# Minibinder substitutions against a 4Fe-4S ferredoxin-type protein

The target was a 4Fe-4S ferredoxin-type domain-containing protein from Candidatus Bathyarchaeota archaeon.

Target sequence: MSNRLIFKTRTCEVIIDYDKCIAPKCRFTCVKADRLYGRSILKIADGKPVLAVSMDEASRICNECLACEIHCEWSGGKAVKVVVPL

Starting binder sequence: GREELKRRIRRILKEFFESSFIENSDGTVKLIIDGEEFNLSKKLASIFKFQHANPFERRVPEMNEDDLEEFADARTDILAEKIADHLEKNQ

Folding the sequences together gives this model.
């Protein structure tokens, strides 16, 4: 069992690898990015980013902006990956 | 090399020129890079269109054009990385 949060979106899969996650050092940049650019599907709980909604709801409302991955790459631990099935 | 491939993919994603982005009869889309072709799933074609490079569905009045452009460029860069990784893996 890996230490990860995984949820599906309309076309992609989002993986947050808690072994790479450096929250709170990044000041939860992925959650902030999701609030700014996305649909606020992430929140802070127990010092890490988690879903604020059910997985079913996240899969429906995620706008696939990739903001969570982009900001984690910029200022985080590169823990967030959006898998685009090519 | 890899950096040149990424620059070519970024150009295609940003411009979406008809000659570089061809829709197949089954709804999948074809990208042409230096005369080489690869197919994308139709489920993913929308993620590469320009409108997906502007992710704001709830507008913030204070958000300026420079911030939006920077974000769109970053999104294009990440998509180009994913495509380049895919092509290298399948060679």
């Amino acid at each position: 069992m890996s230490n990860r949060l995984i949820f599906k979106t309309r076309t992609c899969e989002v993986i947050i690898d808690y072994d790479k996650c450096i929250a709170p050092k990044c000041r939860f940049t992925c959650v902030k990015a999701d609030r700014l650019y996305g649909r606020s599907i992430l929140k802070i709980a127990d010092g890490k980013p988690v879903l604020a909604v059910s997985m079913d709801e996240a899969s429906r409302i995620c706008n696939e902006c990739l903001a969570c991955e982009i900001h984690c790459e910029w200022s985080g631990g590169k823990a967030v990956k959006v898998v685009v099935p090519l | 090399g890899r950096e040149e491939l990424k620059r070519r993919i970024r150009r295609i994603l940003k411009e979406f020129f008809e000659s570089s982005f061809i829709e197949n009869s089954d709804g999948t889309v074809k990208l042409i890079i230096d005369g080489e072709e690869f197919n994308l799933s139709k489920k993913l074609a929308s993620i590469f269109k320009f409108q997906h490079a502007n992710p704001f569905e709830r507008r913030v009045p204070e958000m300026n054009e420079d911030d939006l452009e920077e974000f769109a460029d970053a999104r294009t860069d990440i998509l180009a990385e994913k495509i380049a990784d895919h092509l290298e893996k399948n060679q």

All structures and outcomes reported here were computed, and none was measured experimentally.

## Helix 3 and the preceding loop

Were the starting binder to take on F56L+F71A, the predicted result would be a large loss of binding. Binder Phe71, in helix 3, had rested against target Tyr37, Cys65, Ala67 and Ile70, whereas loop residue Phe56 had no stable contact. The variant could not be placed reliably on the target. Removing the Phe71 ring was the likelier cause, although neither substitution was tested alone.

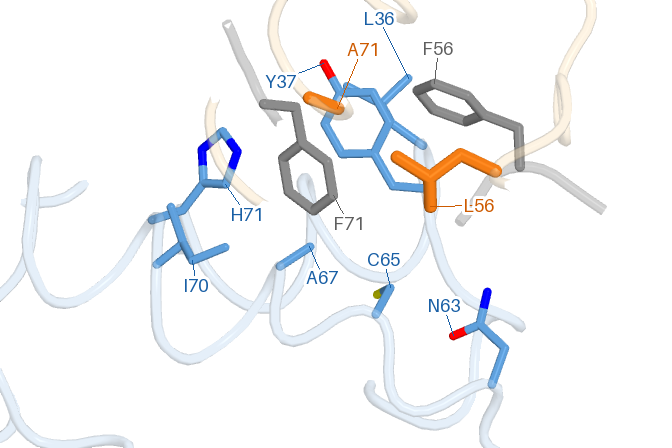
F56L+F71A near target Tyr37, Cys65, Ala67 and Ile70, with old side chains gray, new ones orange and target residues blue. Here and below, any dashes link polar atoms that lie close in one sampled model; some don't hold up in repeat predictions, and the text doesn't count them.

The binder bearing P55I+K82R was predicted to stick less well than the current lead, still the starting design. Binder Lys82, in helix 3, had formed a salt bridge with target Glu69, hydrogen-bonded to the Val82 backbone and touched Val84. Pro55 had no lasting contact. The new binding geometry was uncertain, so either arginine's bulkier head or a loop loosened by losing proline could have been responsible.

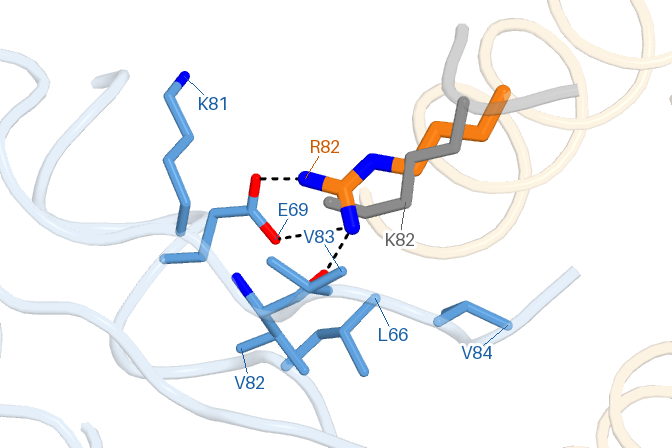
K82R beside target Glu69, Val82 and Val84.

As a result of E57D+L79Q, predicted affinity decreased sharply. Binder Glu57, in the loop, had only grazed target Arg39, while Leu79, in helix 3, had lain against target Leu66. No dependable complex emerged. The first substitution kept its charge, but the second put a polar amide at a hydrophobic contact and was the more plausible cause.

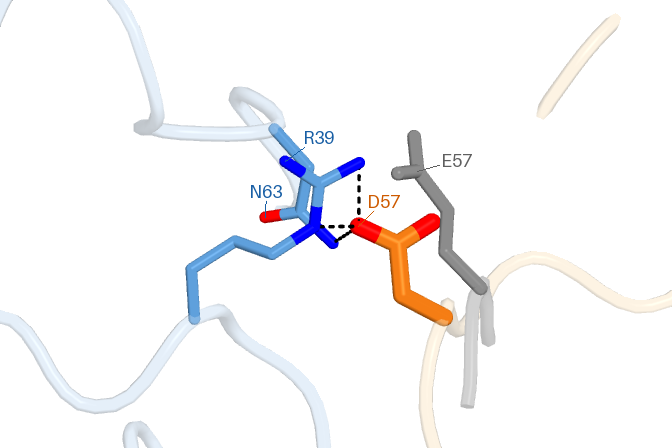
E57D near target Arg39 and Asn63.

## Helix 2 and helix 3

L44M weakened predicted affinity for the target. Binder Leu44, in helix 2, had fitted against target Thr11, Val84, Pro85 and Leu86. Methionine is also hydrophobic, but its flexible, unbranched chain may have filled this site less well. The model gave no reliable placement with which to check this.

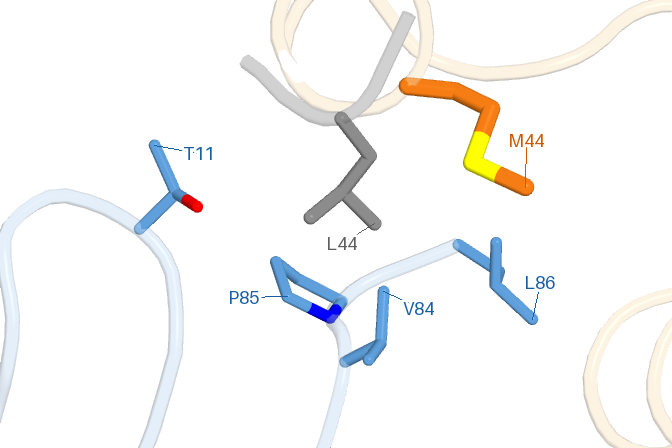
L44M among target Thr11, Val84, Pro85 and Leu86.

According to the prediction, the I47E+R75M design bound far worse than the current lead. Binder Ile47, in helix 2, had contacted target Val84. Arg75, in helix 3, had hydrogen-bonded to the backbone of target Glu64 and Cys65 and leaned on Ile70. The variant's position was unresolved, but placing a charge against valine and removing a hydrogen-bond donor could each have been costly.

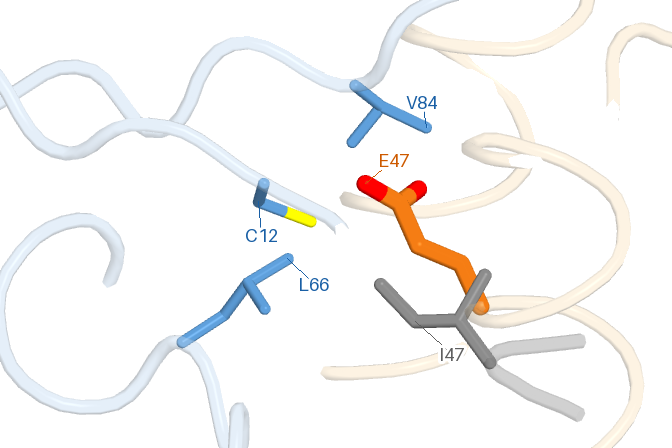
I47E, overlaid on the earlier pose, near target Cys12, Leu66 and Val84.

Were the binder to take on L79N, the expected result would be a large loss of binding. The new design had no trustworthy pose, but it isolated binder position 79. The polar asparagine probably could not replace leucine's hydrophobic contact with target Leu66, which also supported the interpretation of L79Q.

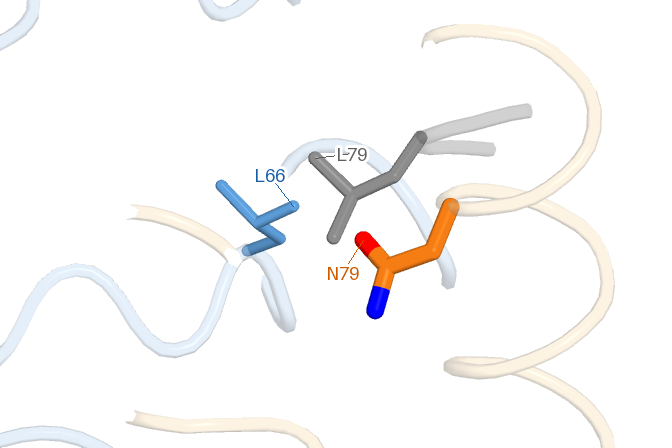
L79N opposite target Leu66.

The binder bearing E57K+D67E+L79E was predicted to stick far less well than the current lead, and again no well-defined complex formed in the model. Binder Glu57 and Asp67, the latter in helix 3, had only brushed target Arg39 and Tyr37, respectively. A carboxylate facing target Leu66 fitted the pattern of polar substitutions at position 79, although the charge reversal near Arg39 could have contributed.

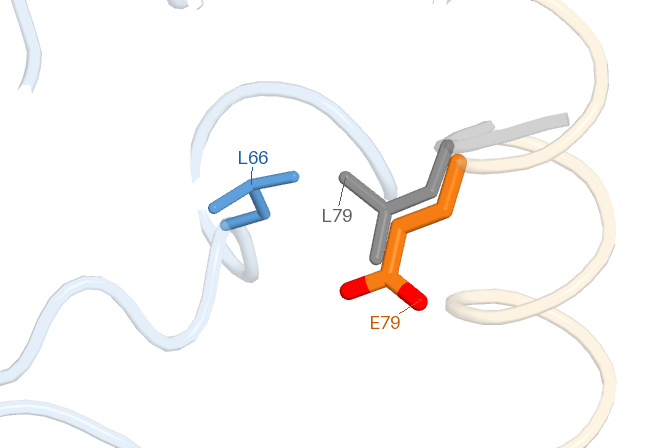
L79E, overlaid on the earlier pose, opposite target Leu66.

## The loop and helix 2

As a result of E57F, computed affinity decreased. Phenylalanine removed a negative charge from the binder loop near target Arg39, and the binder's placement became uncertain. The original contact was too marginal to explain the loss convincingly.

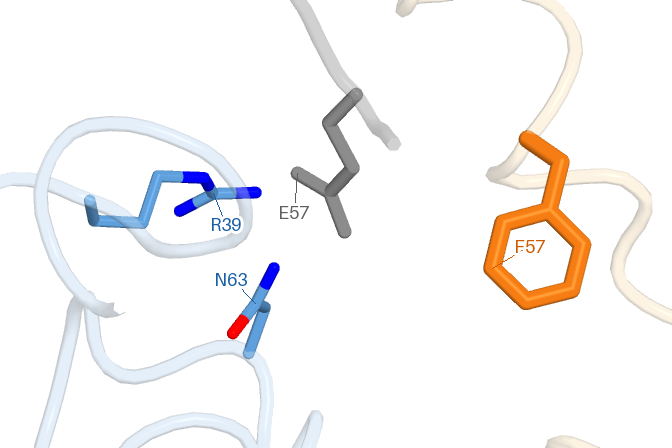
E57F, overlaid on the earlier pose, near target Arg39 and Asn63.

I47F+E70R improved predicted affinity, and this design became the current lead. Binder Phe47 kept isoleucine's contact with target Val84 and also reached Cys12. In helix 3, Arg70 lay against target Trp74, as glutamate had. The larger ring may have covered the hydrophobic surface better, and arginine can interact favorably with tryptophan, but the two effects were not separated.

The binder also shifted. Its Phe50 met target Thr11, its Gln51 hydrogen-bonded to Glu64, and its Asn54 bonded to the Asn63 backbone. In exchange, binder Leu44 left target Leu86, Phe71 left Cys65, and Arg75 lost its bond to the Glu64 backbone.

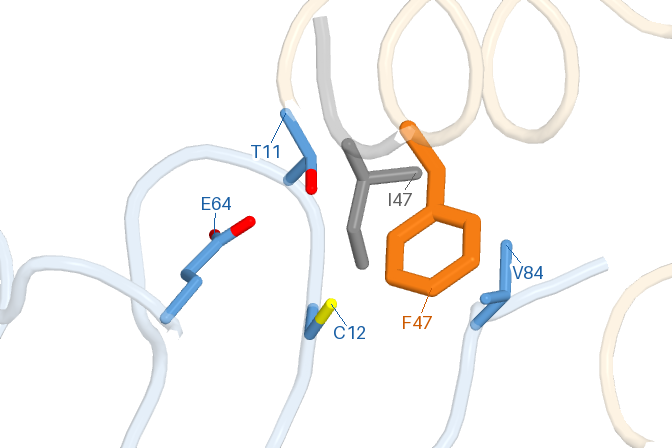
I47F near target Cys12 and Val84, with the old binder overlaid on the new pose.

According to the prediction, the F50H design bound worse than the current lead. Binder Phe50, in helix 2, had covered target Arg10, Thr11 and Glu64, whereas histidine only skimmed Asn63 and Glu64. The hydrogen bonds from binder Gln51 and Asn54 also disappeared. The smaller, more polar ring apparently could not keep this end of the helix seated.

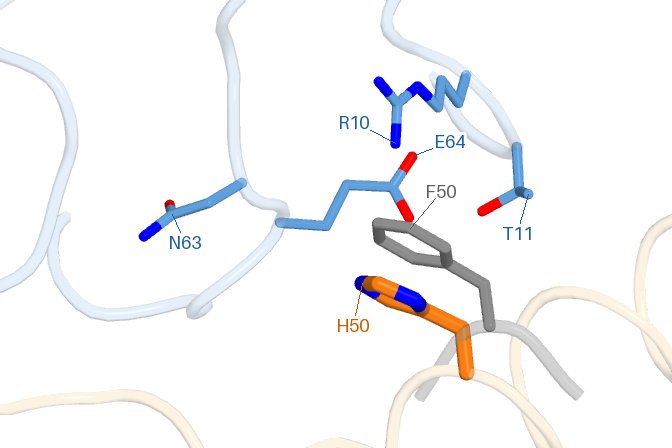
F50H near target Arg10, Thr11, Asn63 and Glu64.

## Helix 3 and its helix 2 neighbors

Were the current lead to take on F71M+R75V, the predicted result would be a loss of binding. Binder Met71 preserved the contacts with target Tyr37, Ala67 and Ile70 and added His71 and Trp74. Val75 still touched target Ile70 but lost the hydrogen bond to the Cys65 backbone. Binder Leu44, Phe47 and Leu79 gained packing, while Gln51 and Asn54 lost their hydrogen bonds and Arg59 left target Leu36. The added packing seemingly did not compensate for these losses.

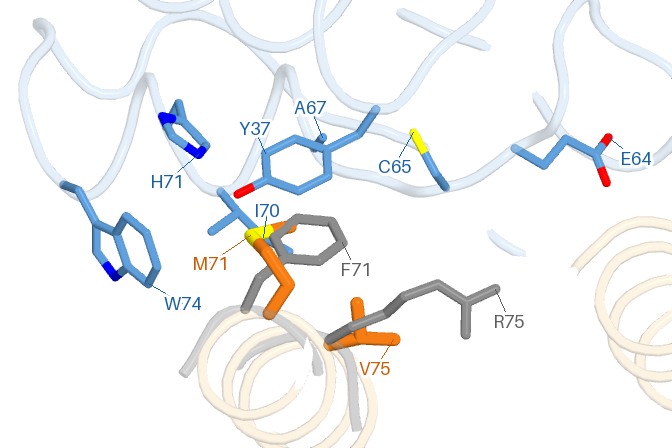
F71M+R75V near target Tyr37, Cys65, Ile70, His71 and Trp74.

The binder bearing F50D+H86M was predicted to stick far less well than the current lead. Binder Asp50 formed a salt bridge with target Arg10, but gave up the ring's packing and sat near the like-charged Glu64. In helix 3, Met86 kept histidine's contact with target Leu86 but neither touched Val84 nor bonded to its backbone. The interactions of binder Gln51, Asn54 and Arg59 were also lost. As with F50H, removing phenylalanine probably hurt, though H86M may have shared the cost.

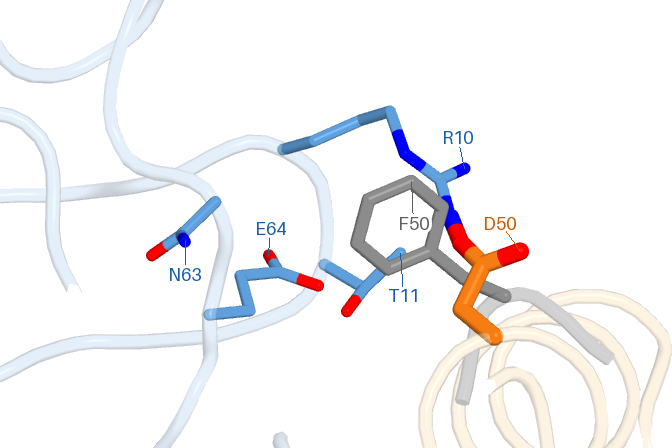
F50D near target Arg10, Thr11 and Glu64.

As a result of S46A+I78T+L79I, predicted affinity increased, and all three substitutions were carried forward. Binder Ala46, in helix 2, settled against target Thr11, which serine had hardly reached. In helix 3, Thr78 kept contact with target Ile70 and exchanged Glu69 for Leu66, while Ile79 remained hydrophobic but only grazed Leu66. Binder Lys82 also reached target Leu66 and Phe50 reached Asn63, although Asn54 and His86 lost their bonds to the target backbone. Repacking around Leu66 or alanine's preference for helices may have helped, but no substitution could be credited individually.

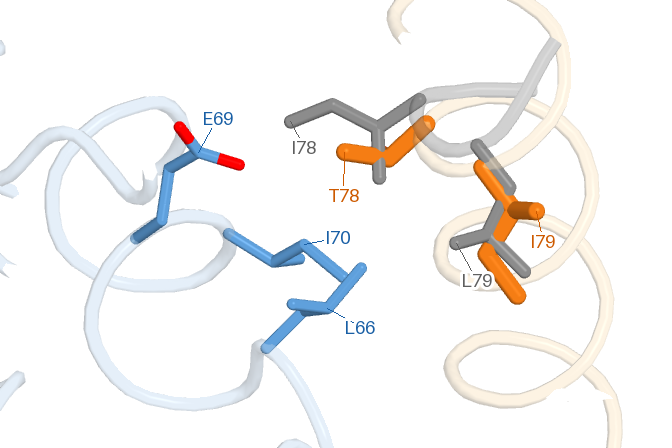
I78T+L79I near target Leu66, Glu69 and Ile70.

## The loop and the Cys65 backbone site

R58Y weakened predicted affinity relative to the current lead. Binder Arg58, in the loop, had made no persistent contact, and tyrosine only brushed target Tyr37 and Asn63. These contacts did not explain the decline.

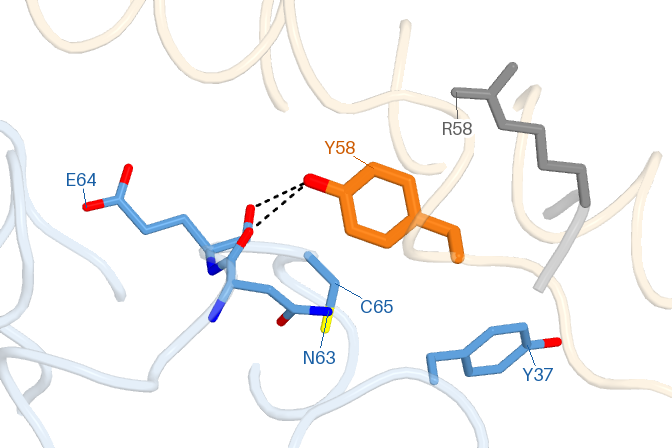
R58Y near target Tyr37 and Asn63, with the old binder overlaid on the new pose.

According to the prediction, the M63V design bound better than the current lead, which it replaced. Binder Met63, in the loop, had touched target Leu36 and Tyr37. Valine kept only Leu36, and neighboring binder Glu62 gained a contact with the same residue. The shorter, branched side chain may have let the loop settle more closely there.

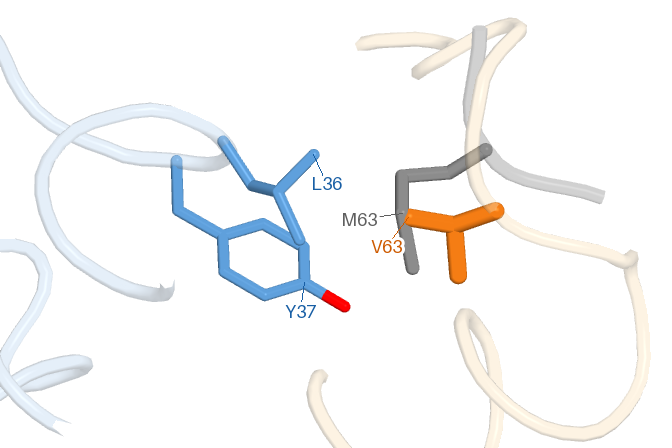
M63V beside target Leu36 and Tyr37.

Were the binder to take on F38R+K43V+R75K, the expected result would be a large loss of binding, so these substitutions were not retained. Binder Lys75 still touched target Cys65 but lacked arginine's hydrogen bond to its backbone, suggesting that positive charge alone was insufficient. In helix 2, Val43 contacted target Pro85 as lysine had. Position 38, in strand 3, stayed clear of the target, although replacing its phenylalanine might have disturbed the binder's fold.

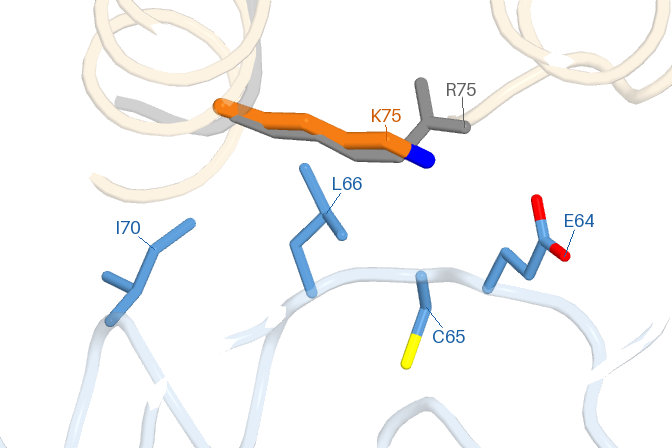
R75K near target Glu64, Cys65 and Ile70.

## The final interface

The best design carried S46A+I47F+M63V+E70R+I78T+L79I. It was predicted to bind far better than the starting design, with a confidently modelled interface.

Final binder sequence: GREELKRRIRRILKEFFESSFIENSDGTVKLIIDGEEFNLSKKLAAFFKFQHANPFERRVPEVNEDDLERFADARTDTIAEKIADHLEKNQ

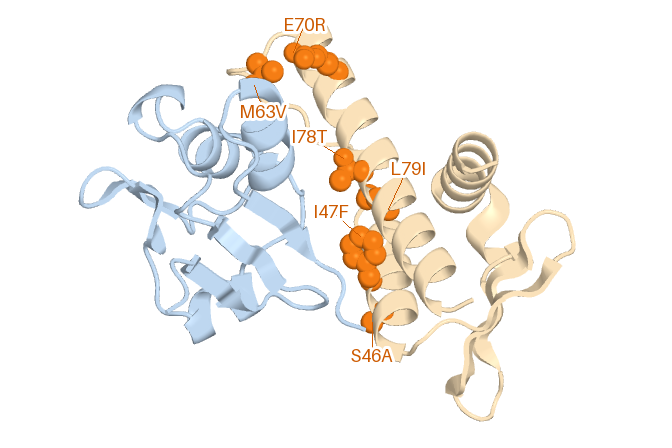
The final complex, with the target pale blue, the binder pale orange and side chains that differ from the start as orange spheres.

In helix 2, the predictions favored a large hydrophobic ring at binder position 50, over target Arg10, Thr11 and Glu64, with Gln51 hydrogen-bonding alongside it. Phe47 against target Cys12 and Val84, and a small Ala46 against Thr11, each entered as part of a favorable combination. In the loop, compact Val63 was preferred to methionine beside target Leu36.

In helix 3, the favored arrangement placed binder Phe71 on target Tyr37, Ala67 and Ile70, Arg70 on Trp74, and Thr78 and a hydrophobic residue 79 near Leu66. Binder Arg75, Lys82 and His86 hydrogen-bonded to the target backbone at Cys65, Val82 and Pro85, respectively, and Lys82 also paired with Glu69. Every design that replaced Phe71, Arg75, Lys82 or His86 was predicted to bind worse, though each carried other substitutions too.

The predictions argued against polar or charged side chains at binder positions 50 and 79, methionine at 44 in the starting design, and aromatic residues at loop positions 57 and 58. They also disfavored designs that gained packing or a salt bridge while giving up hydrogen bonds to the target backbone.